User: Strands, loops, and charged side chains interspersed with oily ones: how can a nanobody cover such a site without burying polar groups that lack partners? The target is an allophanate hydrolase-related protein from Propionibacteriaceae, possibly just one domain of it.

Target sequence: MGETSPDVEVAVVGAHLSGMPLNHQLVEAEASLVVRSHTAPRYRLFDLGLEPARPGLVRDVANGTVIEVEVWALSEAAFGRFVNLLASPLAMGHIELTDGRWVNGFVCEPYALGSATDISSCGGWRRYVSQGAVHK

Starting nanobody: QVQLQESGGGLVQAGGSLRLSCAASGSTFSDNLVTWYRQAPGKQREWVATMLSSGGTLYASSVEGRFTLSRDNAKNTVYLQMNSLKPEDTAVYYCNLKIGTYSYWGQGTQVTVSS

Modelled complex:
């Protein structure tokens, strides 16, 4: 185990969750799962209507809720390469977690929200996708 | 070069107490966020407690009321006092120091609670 260098951590909320289609990008970067956690109750989650399917996470202090996340650790170099895979409307920001930490994480640019569906009541992307697959 | 060393683990009877220590070199705990996690064999790592840079504390519901964090800035050490220990508290306990976006981990200390 490479424990002589610091890790950089990233919170993922959608397609990069374990079991989801883009998780392989983290695995191929030799990232490791640190913890399954939740955001502080200040976030909203949107289905952006994109292909491939991806959510948008937005901080909303007044109307937010708790959203499922996974925190993954990777080297600084791997983190840089991972960030380079991001495409608009996703961007790297900082996400407040229920454990009090603020961690790098994917957030959504506001321009994409006008046609997006608020799915915050599902509590997370994993649950939302499983419900959609059942309701085809 | 930041290094963390956990200590204070061991074997204890249910209902007993232990105090874990996390000592840092190469940086300080003041103004930085310190978190304790634990991991039992075959289980996911779980959050235990956080000391915020302000000195405030947060606890997982499974340990709240039983575990207490404290910090000694002169010794550059954070302590986790664990009271009323239960067999389900058995795990390797890890200290994590977050400096900016970088995360540093100790090697862990084993806590074993026998019934």
């Amino acid at each position: 185990m490479g424990e002589t260098s610091p890790d950089v951590e990233v919170a993922v909320v959608g397609a990069h969750l374990s079991g989801m289609p883009l998780n392989h990008q983290l695995v191929e970067a030799e990232a490791s799962l640190v913890v399954r956690s939740h955001t502080a109750p200040r976030y909203r989650l949107f289905d952006l209507g994109l292909e491939p399917a991806r959510p948008g996470l937005v901080r909303d202090v007044a109307n937010g809720t708790v959203i499922e996340v996974e925190v993954w650790a990777l080297s600084e170099a791997a983190f840089g390469r991972f960030v380079n895979l991001l495409a608009s409307p996703l961007a790297m920001g900082h996400i407040e977690l229920t454990d009090g930490r603020w961690v790098n994480g994917f957030v959504c640019e506001p321009y994409a929200l006008g046609s997006a569906t608020d799915i915050s009541s599902c509590g997370g992307w994993r649950r939302y996708v499983s419900q959609g697959a059942v309701h085809k | 070069q930041v290094q963390l060393q956990e200590s204070g683990g061991g074997l204890v009877q249910a209902g007993g107490s232990l105090r874990l220590s996390c000592a840092a070199s190469g940086s300080t705990f003041s103004d930085n966020l310190v978190t304790w996690y634990r991991q039992a064999p075959g289980k996911q790592r779980e959050w235990v407690a956080t000391m915020l840079s302000s000195g405030g504390t947060l606890y997982a519901s499974s340990v709240e009321g039983r575990f207490t964090l404290s910090r000694d800035n002169a010794k550059n050490t954070v302590y986790l006092q664990m009271n009323s220990l239960k067999p389900e508290d058995t795990a390797v306990y890890y200290c994590n120091l977050k400096i900016g976006t970088y995360s540093y981990w100790g090697q862990g200390t084993q806590v074993t609670v026998s019934s």

Model: Each candidate is compared with the incumbent, the best design so far. All structures and binding effects here come from computation, not measurement. Numbering runs sequentially along each chain, with no antibody scheme, and residues are the binder's unless marked as the target's.

User: What does K98Q+G100R do in CDR3?

Model: The start has no reliable pose, so neither old residue has known contacts. The candidate is far superior by the score and becomes the incumbent. Q98 hydrogen-bonds to the backbone of target W102, while R100 makes no lasting contact. The neutral amide may anchor the loop, though the edits' effects cannot be separated.

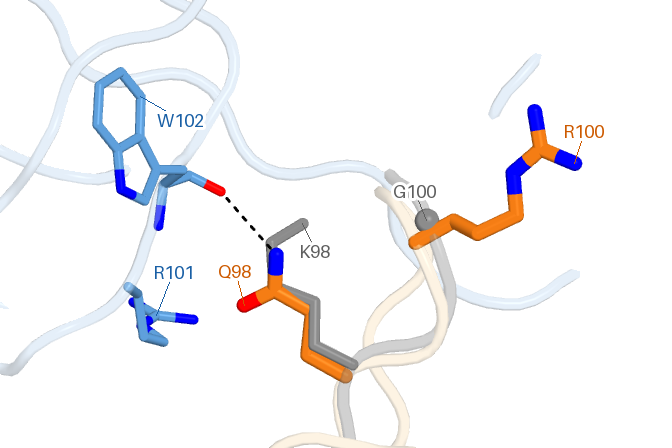
K98Q+G100R near target R101 and W102, with old side chains gray, new ones orange and target residues blue. Throughout, dashed lines are the polar contacts of just the one model drawn; the text counts only contacts that most of the models share.

User: And T50L+Y102L?

Model: T50, in CDR2, hydrogen-bonds to the backbone of target D99. Y102, in CDR3, rests against target P6, V8 and E76 and hydrogen-bonds to that glutamate. By the score this pair is far inferior, and no dependable pose emerges. Leucine side chains cannot form either bond, which may explain it.

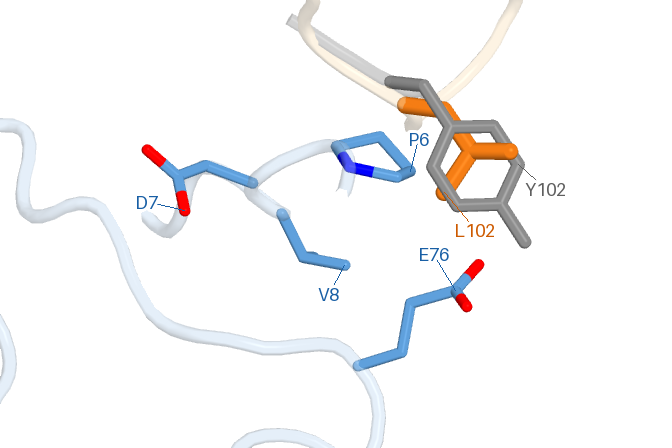
Y102L beside target P6, D7, V8 and E76.

User: What about L58H in CDR2?

Model: L58 only grazes target D99 and G100. The edit proves far inferior by the score, leaving the pose uncertain. Such faint contacts do not explain so large a loss.

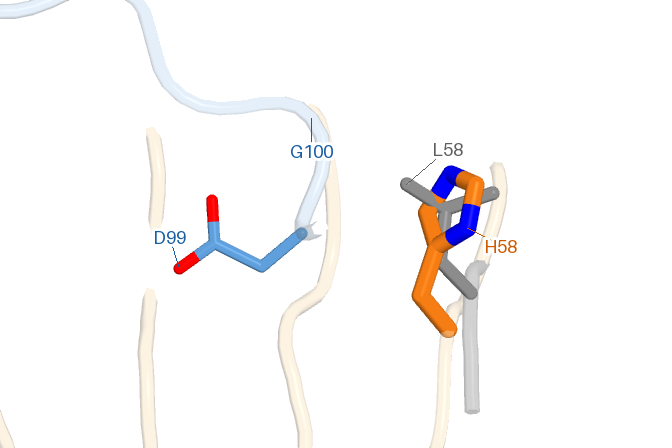
L58H beside target D99 and G100.

User: How does L52F+Y102V fare?

Model: L52, in CDR2, brushes target G100, and Y102 holds target P6, V8 and E76. The result is inferior by the score. F52 packs against target G100 and T101 gains packing with target N104, but V102 keeps only target P6. Losing the ring and its hydrogen bond plausibly outweighs the gains.

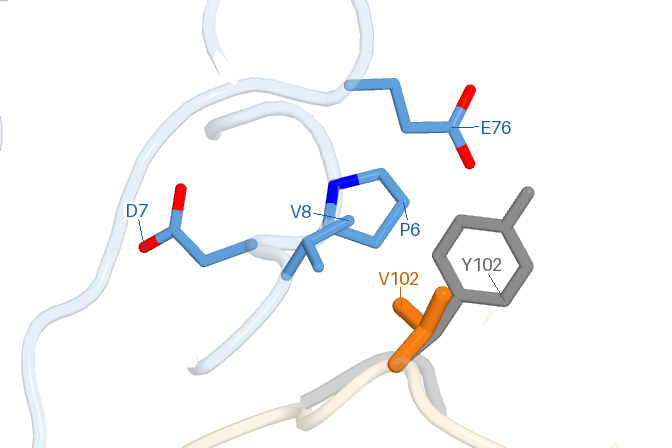
Y102V beside target P6, D7, V8 and E76.

User: What comes of L33I+T101E?

Model: L33, in CDR1, leans on target R101, while T101, in CDR3, skims target D7, V8, E9, H94 and N104. This candidate is far inferior by the score and lacks a trustworthy pose. The new glutamate might be repelled by target D7 and E9, or isoleucine's branching might fit poorly.

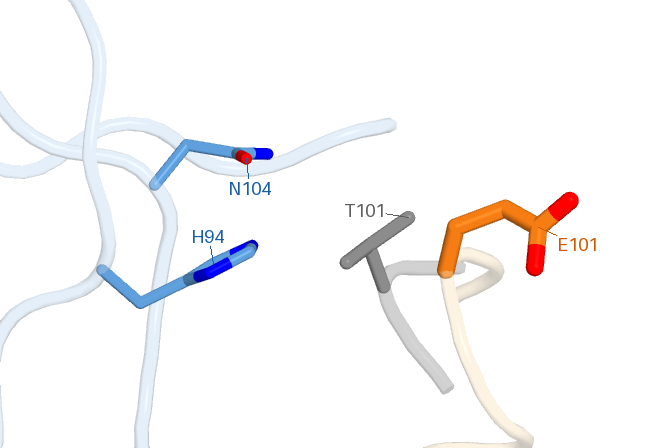
T101E overlaid on the incumbent's pose, near target H94 and N104.

User: And N96Q+Y102W, both in CDR3?

Model: N96 hardly reaches target E9 and R101, and Y102 still meets target P6, V8 and E76. Superior by the score, this becomes the incumbent. Q96 hydrogen-bonds to both target E9 and R101, probably because an extra methylene brings its amide within range. W102 gives up target V8 but retains packing with target P6 and E76, and the bond to the latter. Either edit could contribute.

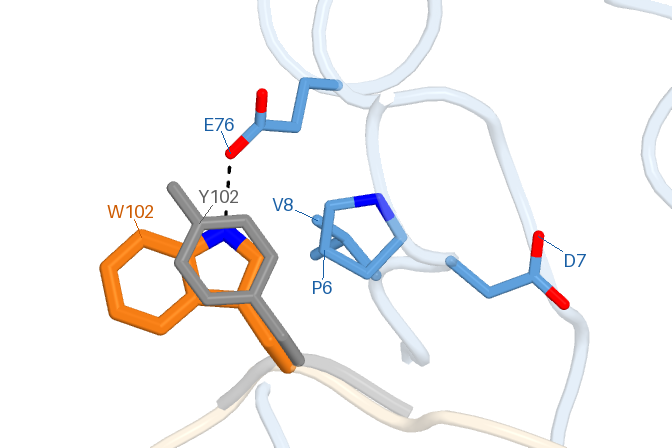
Y102W beside target P6, D7, V8 and E76.

User: What happens with Q96R+S103R?

Model: Q96 bridges target E9 and R101. S103, in CDR3, pairs backbone to backbone with target D7 and lies against target E9. The arginines are far inferior by the score, with no settled pose. Despite the nearby acids, they may be too bulky, and R96 could repel target R101.

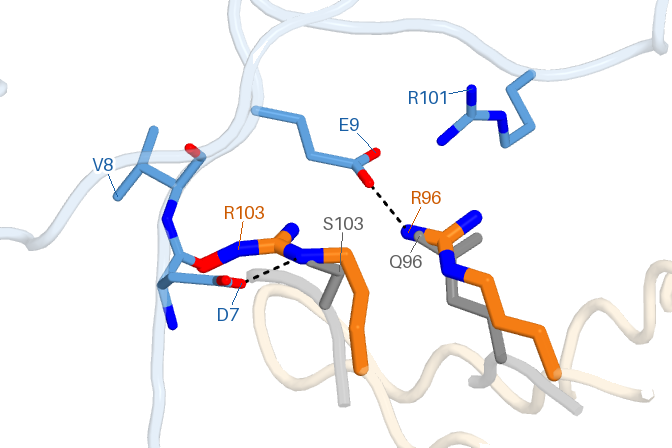
Q96R+S103R near target D7, V8, E9 and R101.

User: How about L33D+L58I?

Model: L33 packs against target R101, and L58 lightly touches target T98, D99 and G100. The pair comes out far inferior by the score. I58 packs with target D99, but D33 merely grazes target G100, and Q96 loses both hydrogen bonds. No salt bridge to target R101 appears, suggesting that nonpolar packing serves better there.

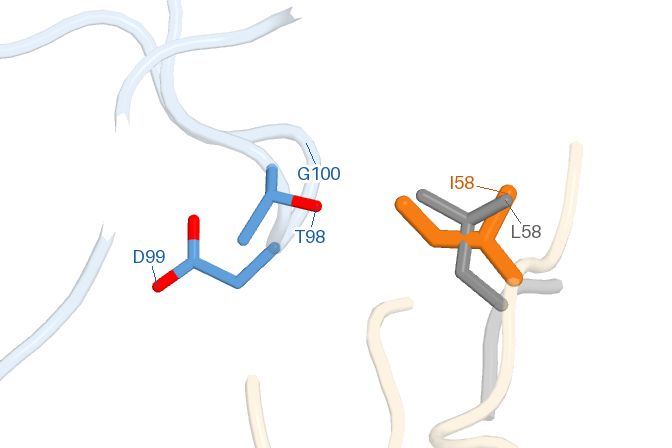
L58I beside target T98, D99 and G100.

User: What does Q98W+W102Q give?

Model: Q98 bonds to the backbone of target W102, while the binder's own W102 engages target P6 and E76. By the score, the swap is far inferior, and its pose is unresolved. Presumably the ring crowds the amide's place, or the amide cannot replace the ring's broad face.

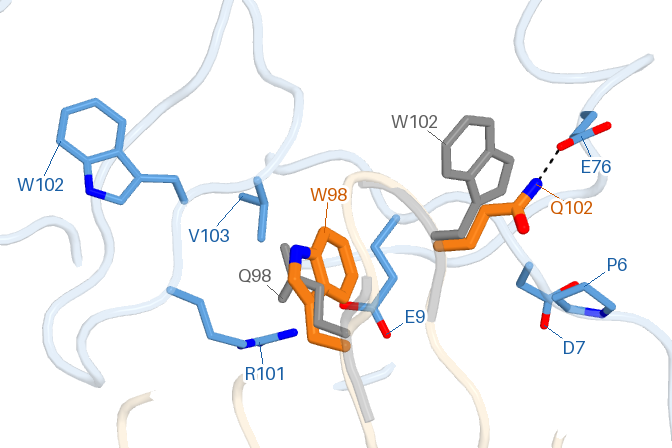
Q98W+W102Q near target P6, E76, R101 and W102.

User: And S103D+Y104V in CDR3?

Model: S103 adjoins target D7 and E9, and Y104 rests on target P6. This too is far inferior by the score, with no convincing pose. Aspartate brings negative charge near two acids and valine removes a ring from the proline, so either could be responsible.

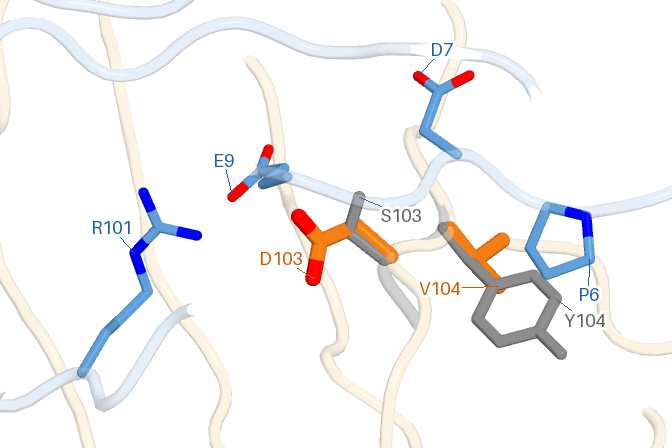
S103D+Y104V overlaid on the incumbent's pose, near target P6, D7, E9 and R101.

User: What about L58V alone?

Model: L58 skims target T98, D99 and G100. Valine is far inferior by the score. It brushes only target D99, and framework Y37 loses a hydrogen bond to that aspartate. Given the histidine and isoleucine candidates, leucine's shape may support the surrounding interface indirectly.

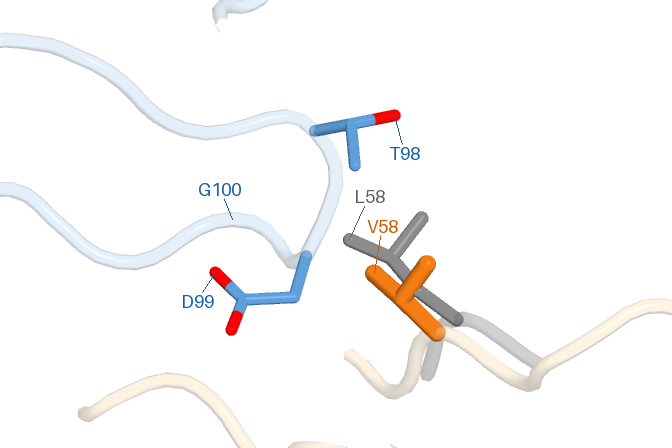
L58V beside target T98, D99 and G100.

User: How does L33A+Q96N compare?

Model: Both old residues meet target R101, and Q96 also bonds to target E9. The candidate ranks as far inferior by the score. A33 has no persistent contact and N96 scarcely reaches either partner, although framework W105 gains a hydrogen bond to target E9. Both replacements look too short.

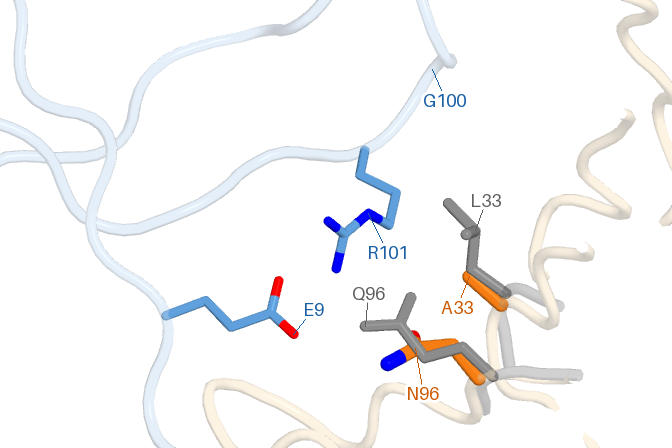
L33A+Q96N near target E9, G100 and R101.

User: And T101S?

Model: T101 grazes target D7, V8, E9, H94 and N104. Serine is about equal by the score, so the incumbent stays. It makes the same faint contacts, implying that threonine's methyl adds little.

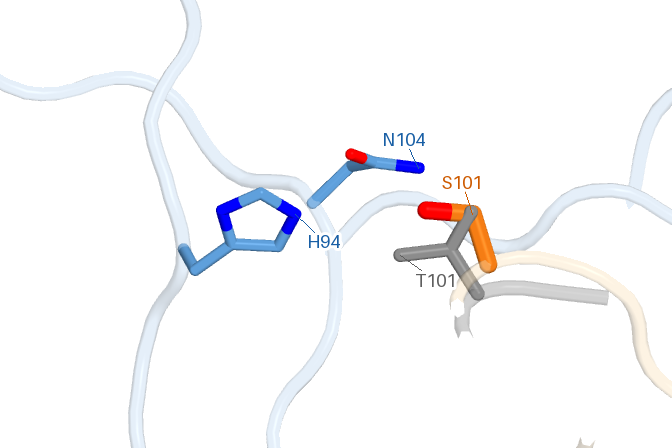
T101S beside target H94 and N104.

User: What does Q96Y do?

Model: Q96 hydrogen-bonds to target E9 and R101. Tyrosine turns out far inferior by the score and yields no reliable pose. Its rigid ring probably cannot fit where a flexible amide donates to the acid and accepts from the arginine.

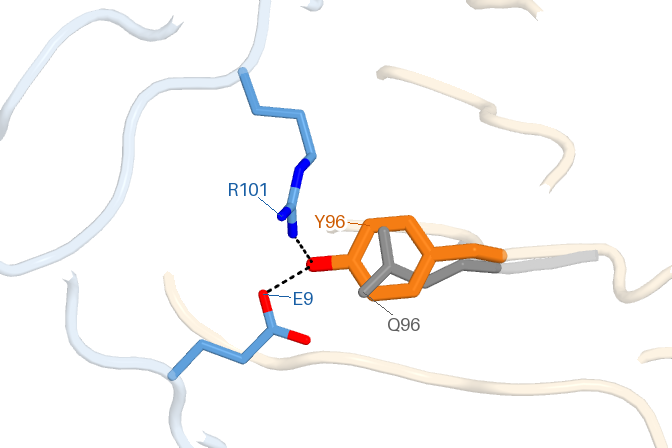
Q96Y beside target E9 and R101.

User: What about T50Q?

Model: T50 bonds to the backbone of target D99. By the score, glutamine is far inferior, and the pose becomes uncertain. Polarity alone seems insufficient, and the longer side chain may overshoot a spot sized for a small hydroxyl.

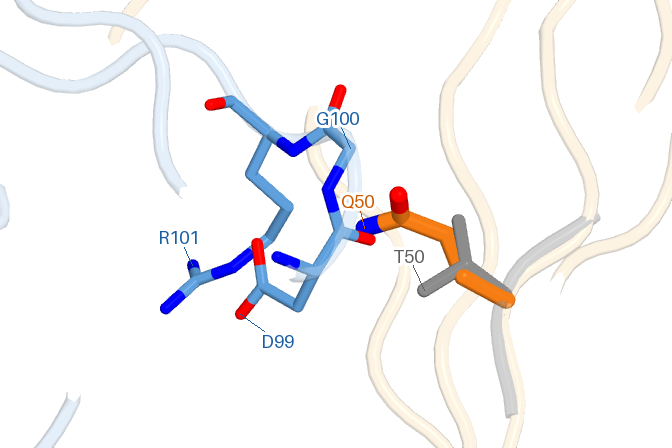
T50Q overlaid on the incumbent's pose, near target D99, G100 and R101.

User: And T101M?

Model: T101 has only glancing contacts, including target H94 and N104. Methionine is superior by the score and takes over as the incumbent. It packs against target H94, W102, V103 and N104. Its long, flexible, uncharged side chain likely fills space that threonine and serine leave open.

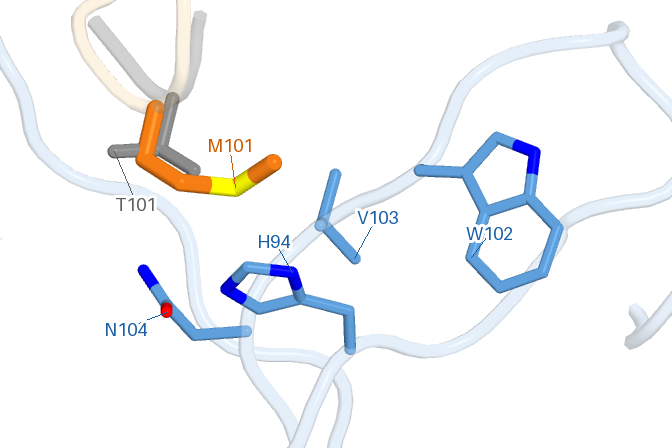
T101M beside target H94, W102, V103 and N104.

User: How does T50D+Y104R fare?

Model: T50 holds the backbone of target D99, and Y104 covers target P6. The pair is far inferior by the score, without a dependable pose. Aspartate cannot donate threonine's hydrogen bond and may repel target D99, while arginine may cover the proline poorly.

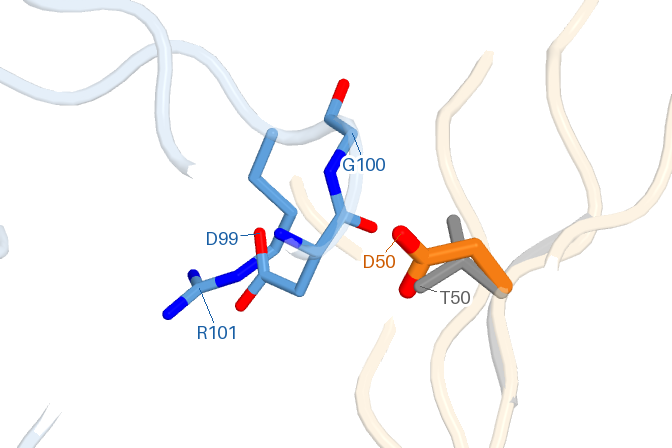
T50D overlaid on the incumbent's pose, near target D99, G100 and R101.

User: Which design is best overall?

Model: The one carrying N96Q+K98Q+G100R+T101M+Y102W. It is far superior to the start by the score, with a confidently predicted interface.

Final sequence: QVQLQESGGGLVQAGGSLRLSCAASGSTFSDNLVTWYRQAPGKQREWVATMLSSGGTLYASSVEGRFTLSRDNAKNTVYLQMNSLKPEDTAVYYCQLQIRMWSYWGQGTQVTVSS

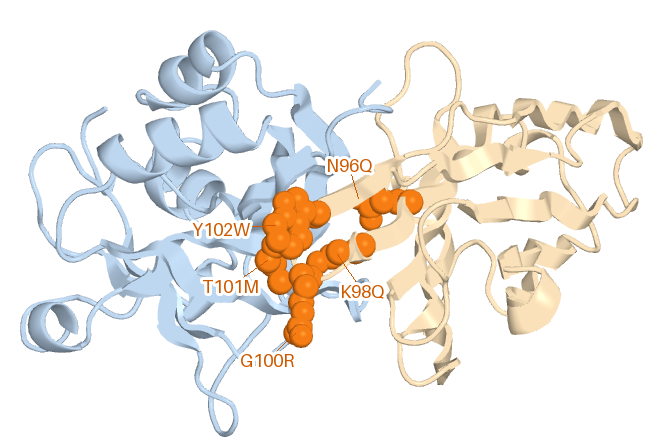
The whole final complex, target pale blue and binder pale orange, with side chains that differ from the start as orange spheres.

User: So what does this target want from a binder?

Model: The predictions favor a CDR3 that combines neutral hydrogen bonding with close packing. That means glutamine at 96 to bridge target E9 and R101, glutamine at 98 for the backbone of target W102, and methionine at 101 to pack around target H94 and V103. At 102 they favor an aromatic that can bond to target E76, with small S103 pairing with target D7, and Y104 on target P6.

Outside CDR3, they favor T50's small hydroxyl at the backbone of target D99, L33 against target R101, and leucine at 58 despite its slight contact. L52 meets target G100, and the framework contributes, notably Y37 at target R101, W47 at target D99 and W105 at target D7.

They disfavor bulk at 96, lengthening at 50 and the tested replacements for L58. On less direct evidence from paired edits, they also disfavor shortening 33 or 96, removing the rings at 102 and 104, and placing charged side chains directly in this interface.